Engineer: The site on this DUF4926 domain-containing protein from Candidatus Pacearchaeota mixes acidic helices and loops with strands bearing hydrophobic and aromatic side chains. How does a nanobody satisfy both?

Target: MNTKYKRHQKVKLLQAPDPEDVEYHTENLANEEAAQTTPIEAGMLGEINVILQNGTYHVKILDDKGQELAYAPFDEDSLEAAD

Starting nanobody, numbered sequentially: QVQLQESGGGLVQAGGSLRLSCAASGTILRRFLYGWYRQAPGKERELVAGIIGGRYTFYADSVKSRFTISRDNAKNTVYLQMNSLKPEDTAVYYCAARALFDPDVMYWGQGTQVTVSS

The two are predicted to dock like this:
């Protein structure tokens, strides 16, 4: 399958995901509750985690310090290349 | 570690239905992307359907609208409902689990045969 984005590629979110589809990164136990309340919004940065099917992607979303915040699915049109 | 066991395969006439089940056991089962793949003789293994969490689903174009993936979190079981089956759906069907936070880690079931007669 020839896809627009590749695994590990840096992207910017153009749209917020459905909050019910967001999985917050729980390995950061010191900030677990704060991470679960941080909204995921357009303009945030991420990187491609898994290439799904039919032009959709599972994205690792980064906080403002570049650390793993959450994961969510996005269609291709909800992302743009960041670099 | 995750172990996956498929069931529900068999022989069915074209136009018929089957429901595959994938029982998952192990630790931290909620942190996986579950999927069904299939492999026909002489062909590469291909994605059929996947589910993230309890509700985000995606499908190969060849099965869209005919197949439905779902998950029962209480039973740690993923299902594939296959309707309007065609002979080209004949394959070994595999359940797979991909670790959400380490996606290079992927577990496979042993597979279950589905044969659709014309």
């Amino acid at each position: 399958m020839n896809t627009k984005y590749k695994r590990h590629q840096k992207v910017k979110l153009l749209q917020a995901p459905d909050p019910e589809d967001v999985e917050y990164h729980t390995e950061n136990l010191a900030n677990e509750e704060a991470a679960q309340t941080t909204p995921i919004e357009a303009g945030m940065l991420g990187e491609i985690n898994v290439i799904l099917q039919n032009g959709t992607y599972h994205v690792k979303i980064l906080d403002d310090k570049g650390q793993e915040l959450a994961y969510a699915p996005f269609d291709e049109d909800s992302l743009e290349a960041a670099d | 570690q995750v172990q996956l066991q498929e069931s529900g395969g068999g022989l069915v006439q074209a136009g018929g239905s089957l429901r595959l089940s994938c029982a998952a056991s192990g630790t931290i089962l909620r942190r996986f992307l579950y999927g069904w793949y299939r492999q026909a003789p002489g062909k590469e293994r291909e994605l059929v359907a996947g589910i993230i969490g309890g509700r985000y689903t995606f499908y190969a174009d060849s099965v869209k609208s005919r197949f439905t993936i779902s998950r029962d979190n209480a039973k740690n079981t993923v299902y594939l409902q296959m309707n309007s089956l065609k002979p080209e759906d004949t394959a070994v069907y595999y359940c797979a689990a991909r670790a959400l936070f380490d996606p290079d880690v992927m577990y496979w079931g042993q597979g279950t045969q589905v044969t659709v007669s014309s």

Analyst: Every structure and binding effect here is computed, not measured. Initially, the binder's CDR2 meets the target's acidic D18, E20 and D21 and the strand surface around L52 and P73, while CDR3 reaches target V50, H58 and Y71.

Engineer: Binder R98 and P103 both rest on target V50. Are R98K and P103L together likely to make the binder stickier?

Analyst: No, it is predicted to be less sticky. No reliable pose emerges, so neither substitution can be singled out, and the starting design stays.

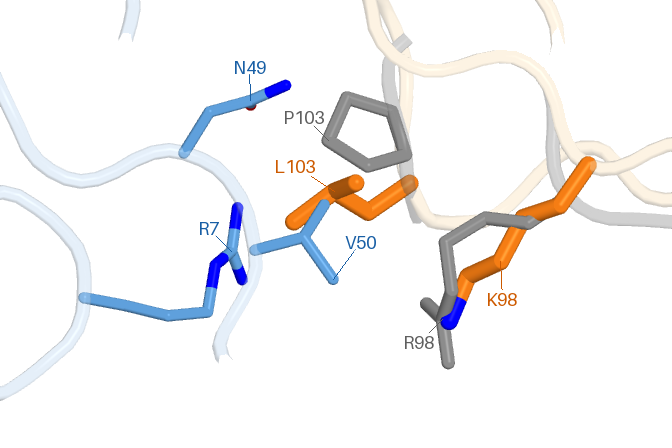
R98K and P103L near target R7, N49 and V50, with old side chains gray, new ones orange and target residues blue. Throughout, dashed lines are the polar contacts of just the one model drawn; the text goes by what most predictions agree on, which may be fewer bonds.

Engineer: Binder R55 forms salt bridges with target D18, E20 and D21, and binder Y56 lies against target P73. Would binding be better or worse after R55H and Y56F?

Analyst: Neither, it should be similar in the model, so nothing is kept. H55 only grazes the acids, F56 covers target T56 and P73, and binder R30 pairs with target E32. Those gains may offset the lost bridges.

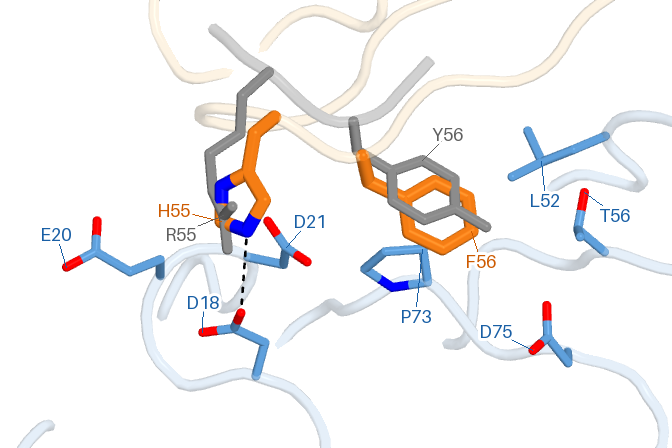
R55H and Y56F with target D18, E20, D21, T56 and P73.

Engineer: Binder G54 has no steady contact, while neighboring R55 holds those three acids. Do G54R and R55T give better affinity?

Analyst: Yes, predicted affinity is better, making this the best design so far. R54 takes over the salt bridge to target E20, and both new residues hydrogen-bond to target D21. Binder L33 also reaches target H58. Shifting the charge and adding a small hydroxyl side chain may seat the loop better, though the credit is shared.

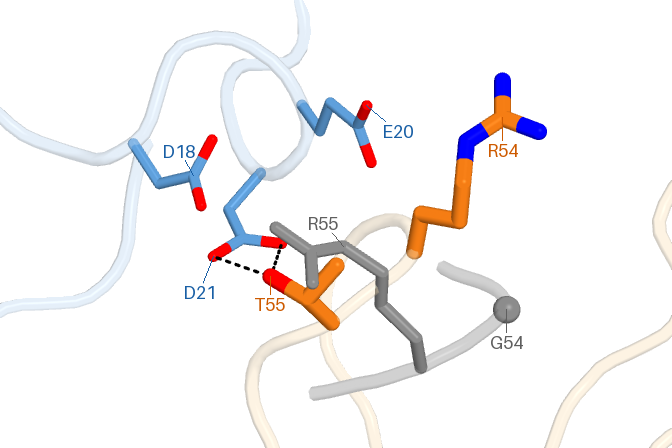
G54R and R55T beside target D18, E20 and D21.

Engineer: Binder L33 now touches target H58, and binder R54 engages target E20 and D21. If built, would an L33K, R54P variant beat the best design so far?

Analyst: Probably not; it is predicted to fall far short, with no dependable pose. Proline lacks arginine's charge and backbone NH, and lysine puts charge at a packing contact. Either could be responsible.

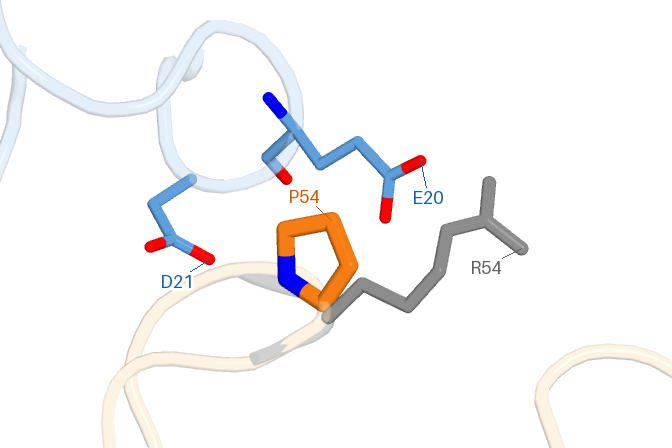
R54P overlaid on the earlier design's pose, near target E20 and D21.

Engineer: Tell me whether R98Y, replacing the binder arginine against target V50, gains or loses affinity.

Analyst: It loses predicted affinity. Y98 finds no lasting contact, and binder L100 leaves target Y71. A rigid ring may be unable to follow arginine's path along the valine.

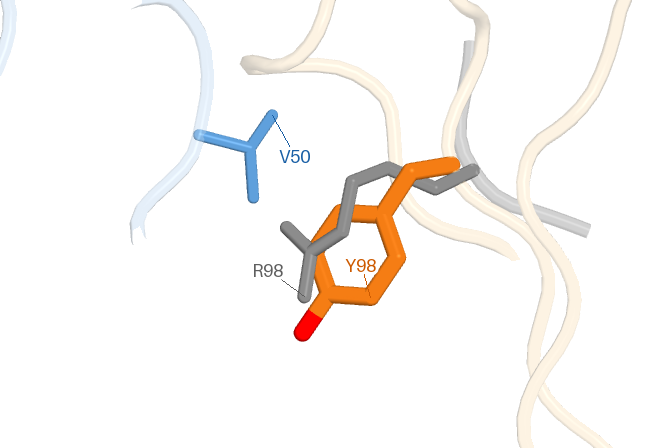
R98Y beside target V50.

Engineer: Binder R54 bridges to target E20, and binder F101 packs against target H25 and Y71. What do R54S and F101I do to affinity?

Analyst: They lower it, by prediction. S54 holds nothing steadily, I101 merely brushes target E27 and Y71, and binder T55 loses its backbone bond to target D21. Two contact areas weaken together, so their shares are unclear.

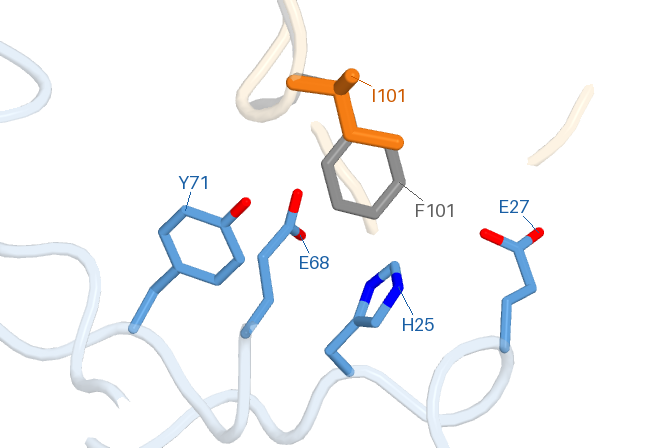
F101I with target H25, E27, E68 and Y71.

Engineer: Is F101Y alone, at that binder contact with target H25 and Y71, likely to make it stickier?

Analyst: Yes, it is predicted to be stickier and becomes the best design so far. Y101 keeps both packing contacts and hydrogen-bonds to target H25. Binder R30 gains contact with target E23, and binder R31 with target T26. The hydroxyl plausibly adds a polar partner without sacrificing the ring's fit.

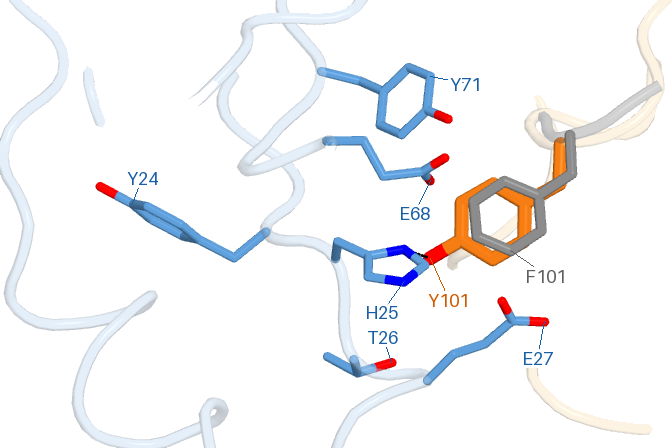
F101Y with target H25, T26 and Y71.

Engineer: Binder G53 scarcely reaches target E20 and D21. Would binding be better or worse after G53I?

Analyst: Much worse, the model suggests. I53 touches target D21 and E23, but binder R54 and T55 lose their backbone bonds to D21. A branched hydrophobic side chain probably pushes the loop away from the acids.

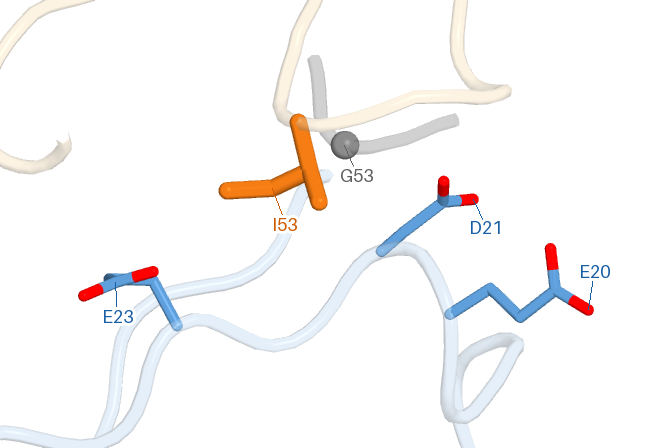
G53I near target E20, D21 and E23.

Engineer: Does R98K by itself, where binder arginine meets target V50, give better affinity than the best design so far?

Analyst: No, predicted affinity is far poorer. K98 still touches V50, but binder R31, L33 and L100 lose target T26, H58 and Y71, respectively. Charge alone seems insufficient; arginine's shape may help organize the surrounding loops.

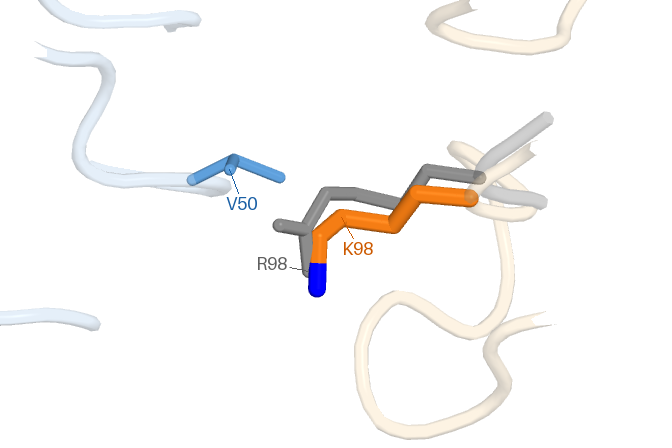
R98K beside target V50.

Engineer: Binder L100 touches target E23, H58 and Y71 and bonds through its backbone to N49. Binder Y101 holds target H25 and Y71. Would an L100I, Y101P variant come out ahead?

Analyst: Probably not; the prediction is about even, and neither is kept. I100 retains target H58 and Y71, P101 rests on H25, and binder R31 switches from target T26 to H25. That rearrangement may compensate for losing the aromatic ring.

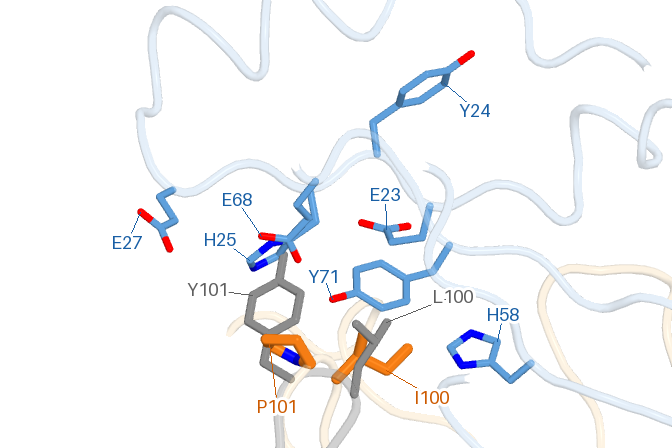
L100I and Y101P with target E23, H25, H58 and Y71.

Engineer: Binder Y56 lies on target T56 and P73 and hydrogen-bonds to D75. Tell me whether Y56R gains or loses affinity.

Analyst: It loses a great deal of predicted affinity. Yet R56 bridges to target D75, hydrogen-bonds to T56 and still touches P73. Those polar contacts apparently cannot replace a flat ring covering this surface.

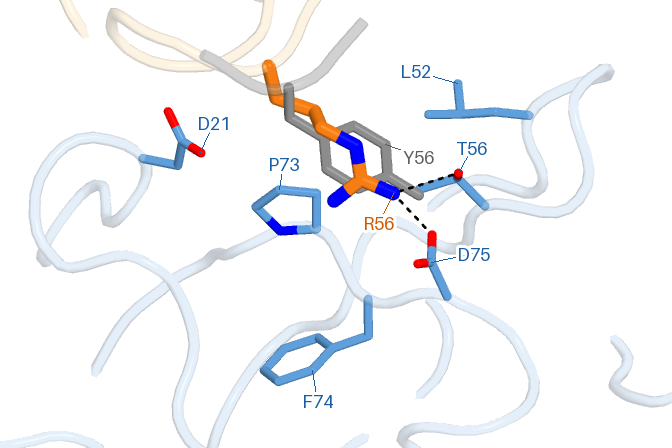
Y56R with target T56, P73 and D75.

Engineer: What does Y101A do to affinity, given that binder tyrosine's hold on target H25 and Y71?

Analyst: It lowers the predicted affinity. A101 hardly reaches target Y71, and binder R30 loses target E23, despite small gains elsewhere. A methyl group is probably too little to cover this patch.

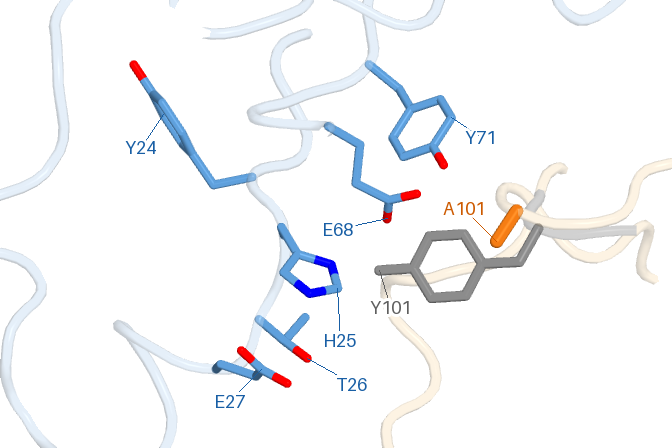
Y101A near target H25 and Y71.

Engineer: Binder P103 sits on target V50, and binder D104 pairs with target R7. Are P103S and D104E likely to make it stickier?

Analyst: No, it is predicted to be far less sticky, and no convincing pose appears. Serine may loosen the loop, or the longer acid may misplace the charge; this pair cannot distinguish the two.

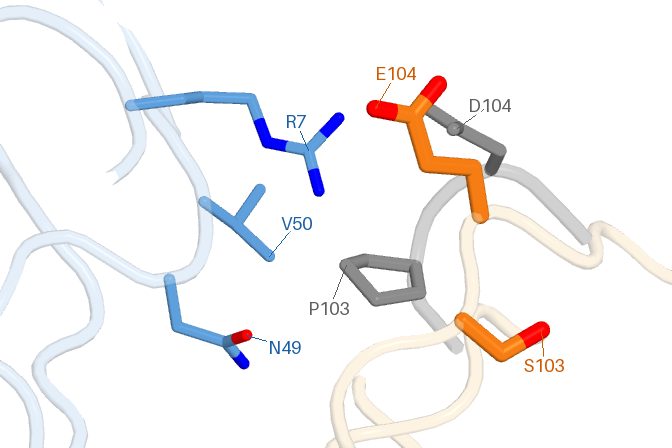
P103S and D104E overlaid on the earlier design's pose, near target R7, N49 and V50.

Engineer: Binder Y56 contacts target T56, P73 and D75, while binder L100 contacts target E23, N49, H58 and Y71. Would binding be better or worse after Y56F and L100I?

Analyst: Better, in the model, so this is now the best design so far. F56 gives up the D75 hydrogen bond and I100 the E23 contact, but their other contacts remain. Binder R54 gains a backbone-to-backbone bond with target E20, and binder framework D61 bonds to target N54. The binder may settle more snugly, though neither substitution is tested alone.

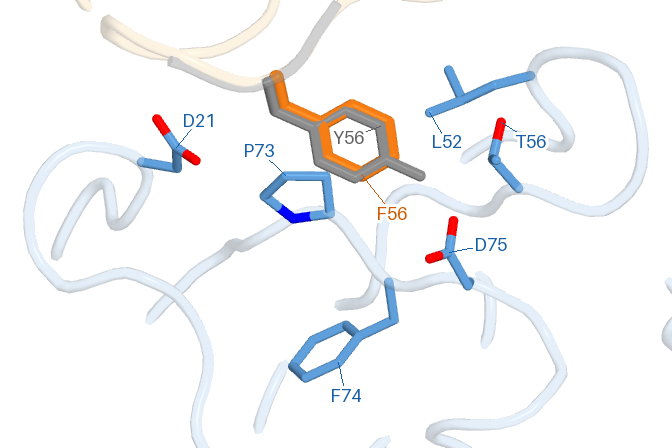
Y56F with target T56, P73 and D75.

Engineer: Binder I52 packs against target L52, H58 and P73, and binder R54 holds target E20 and D21. Do I52M and R54H improve affinity?

Analyst: No, computed affinity is much poorer. M52 loses target L52, H54 keeps only the backbone bond to target D21, and binder D61 releases target N54. Poorer hydrophobic fit and the missing E20 contacts could both contribute.

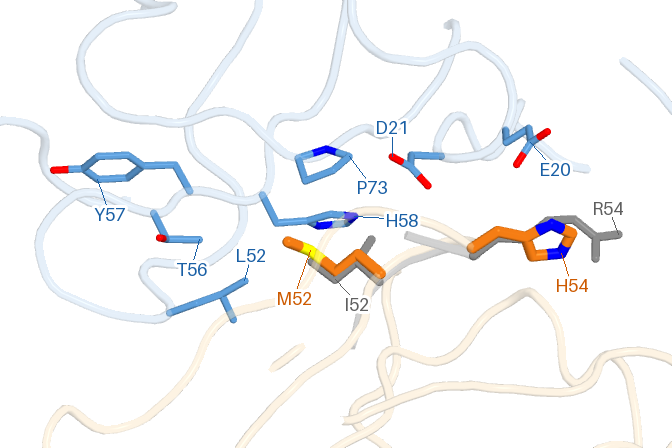
I52M and R54H with target E20, D21, L52, H58 and P73.

Engineer: Binder G53 skims target E20 and D21, and binder R98 leans on target V50. Would a G53T, R98F variant beat the best design so far?

Analyst: Probably not; it is expected to fall far short and has no trustworthy pose. Both positions have resisted other substitutions, so either could explain it.

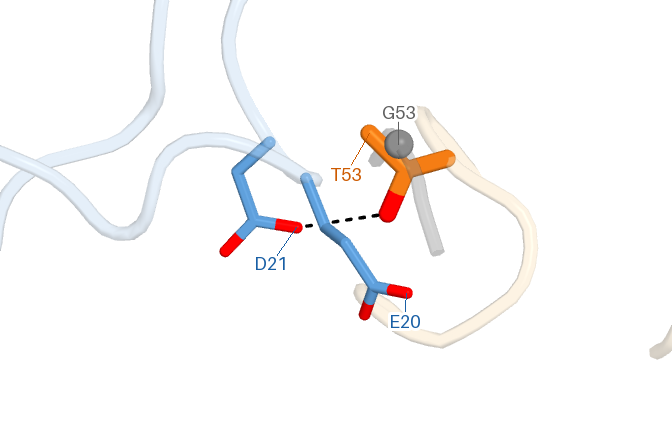
G53T near target E20 and D21.

Engineer: Binder F56 covers target T56 and P73. Tell me whether F56Q gains or loses affinity.

Analyst: It loses heavily in predicted affinity. Q56 keeps only target P73, and the recently gained bonds to target E20 and N54 disappear. As with arginine, a flexible polar chain seems a poor replacement for the ring.

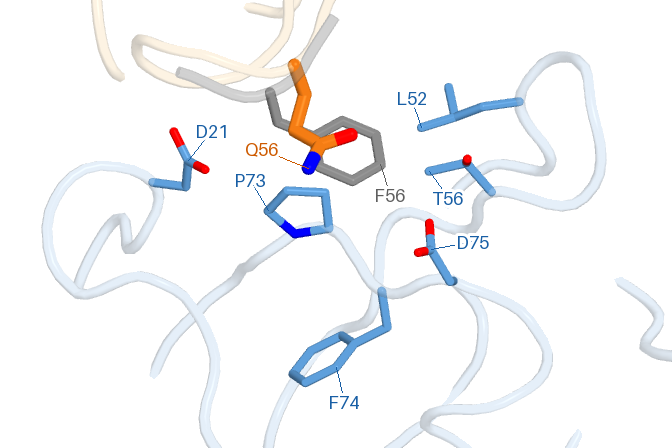
F56Q with target T56, P73 and D75.

Engineer: Binder R31 hydrogen-bonds to target T26, and binder F58 lies over target L52 and Q53. What do R31W and F58M do to affinity?

Analyst: They lower it sharply in the prediction. W31 finds no stable partner, M58 retains only target L52, and binder I52 loses that same leucine. The ring may support its neighbor's packing, but the lost hydrogen bond could matter too.

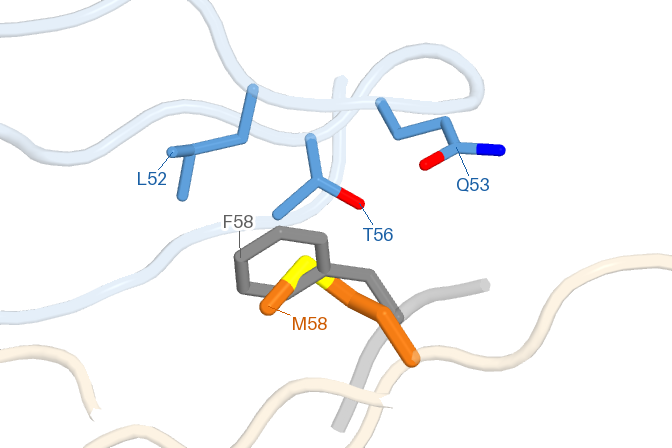
F58M with target L52, Q53 and T56.

Engineer: Binder R30 bridges to target E23 and E32, and binder Y101 packs against target H25 and Y71. Are R30M and Y101R likely to make it stickier?

Analyst: No, it is predicted to be less sticky. M30 makes no steady contact. R101 bridges to target E27 and E68 and keeps Y71, but leaves H25. The new salt bridges seemingly fail to repay the combined losses.

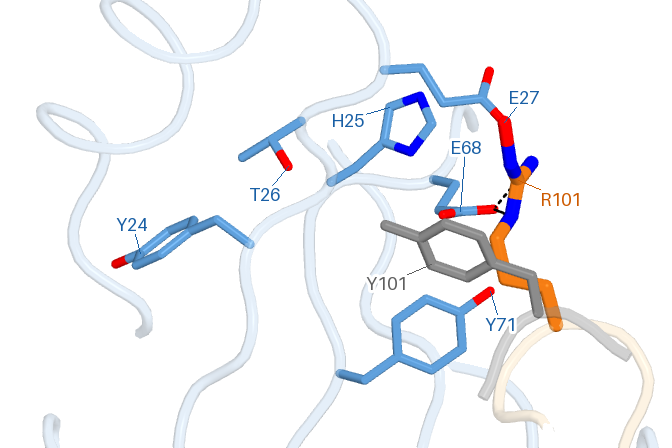
Y101R with target H25, E27, E68 and Y71.

Engineer: Which design is best overall, and what does this target want?

Analyst: The best carries G54R, R55T, Y56F, L100I and F101Y. It is predicted to bind far better than the start, with moderate confidence in its interface.

Final nanobody: QVQLQESGGGLVQAGGSLRLSCAASGTILRRFLYGWYRQAPGKERELVAGIIGRTFTFYADSVKSRFTISRDNAKNTVYLQMNSLKPEDTAVYYCAARAIYDPDVMYWGQGTQVTVSS

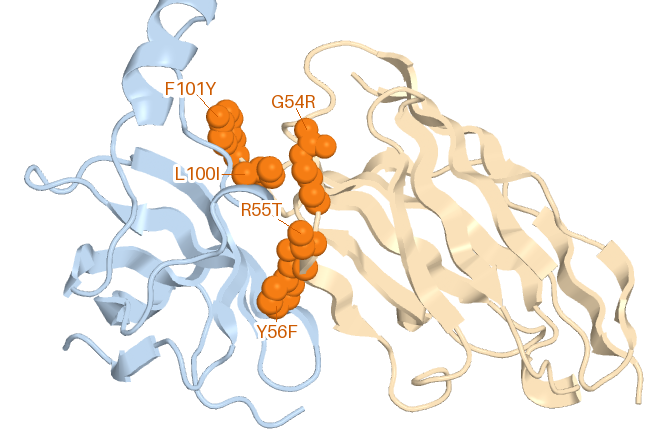
The final complex, with the target pale blue, the binder pale orange and side chains differing from the start as orange spheres.

Analyst: At target E20 and D21, the predictions favor binder G53 followed by R54 and T55, which allow close hydrogen bonding. On the strands, they favor an aromatic ring at binder position 56 over target T56 and P73, and hydrophobic packing from binder I52, F58 and I100 around target L52, H58 and Y71. Tyrosine does best at binder position 101, against target H25 and Y71, although proline is tolerated alongside I100. Binder R98 is best kept beside target V50.

Binder R30, R31, L33, P103 and D104 also make contacts worth preserving, though each is changed only in combination. The predictions argue against bulk at binder position 53, lysine or rings at 98, and trading the ring at 56 for a polar chain, even one that gains a salt bridge.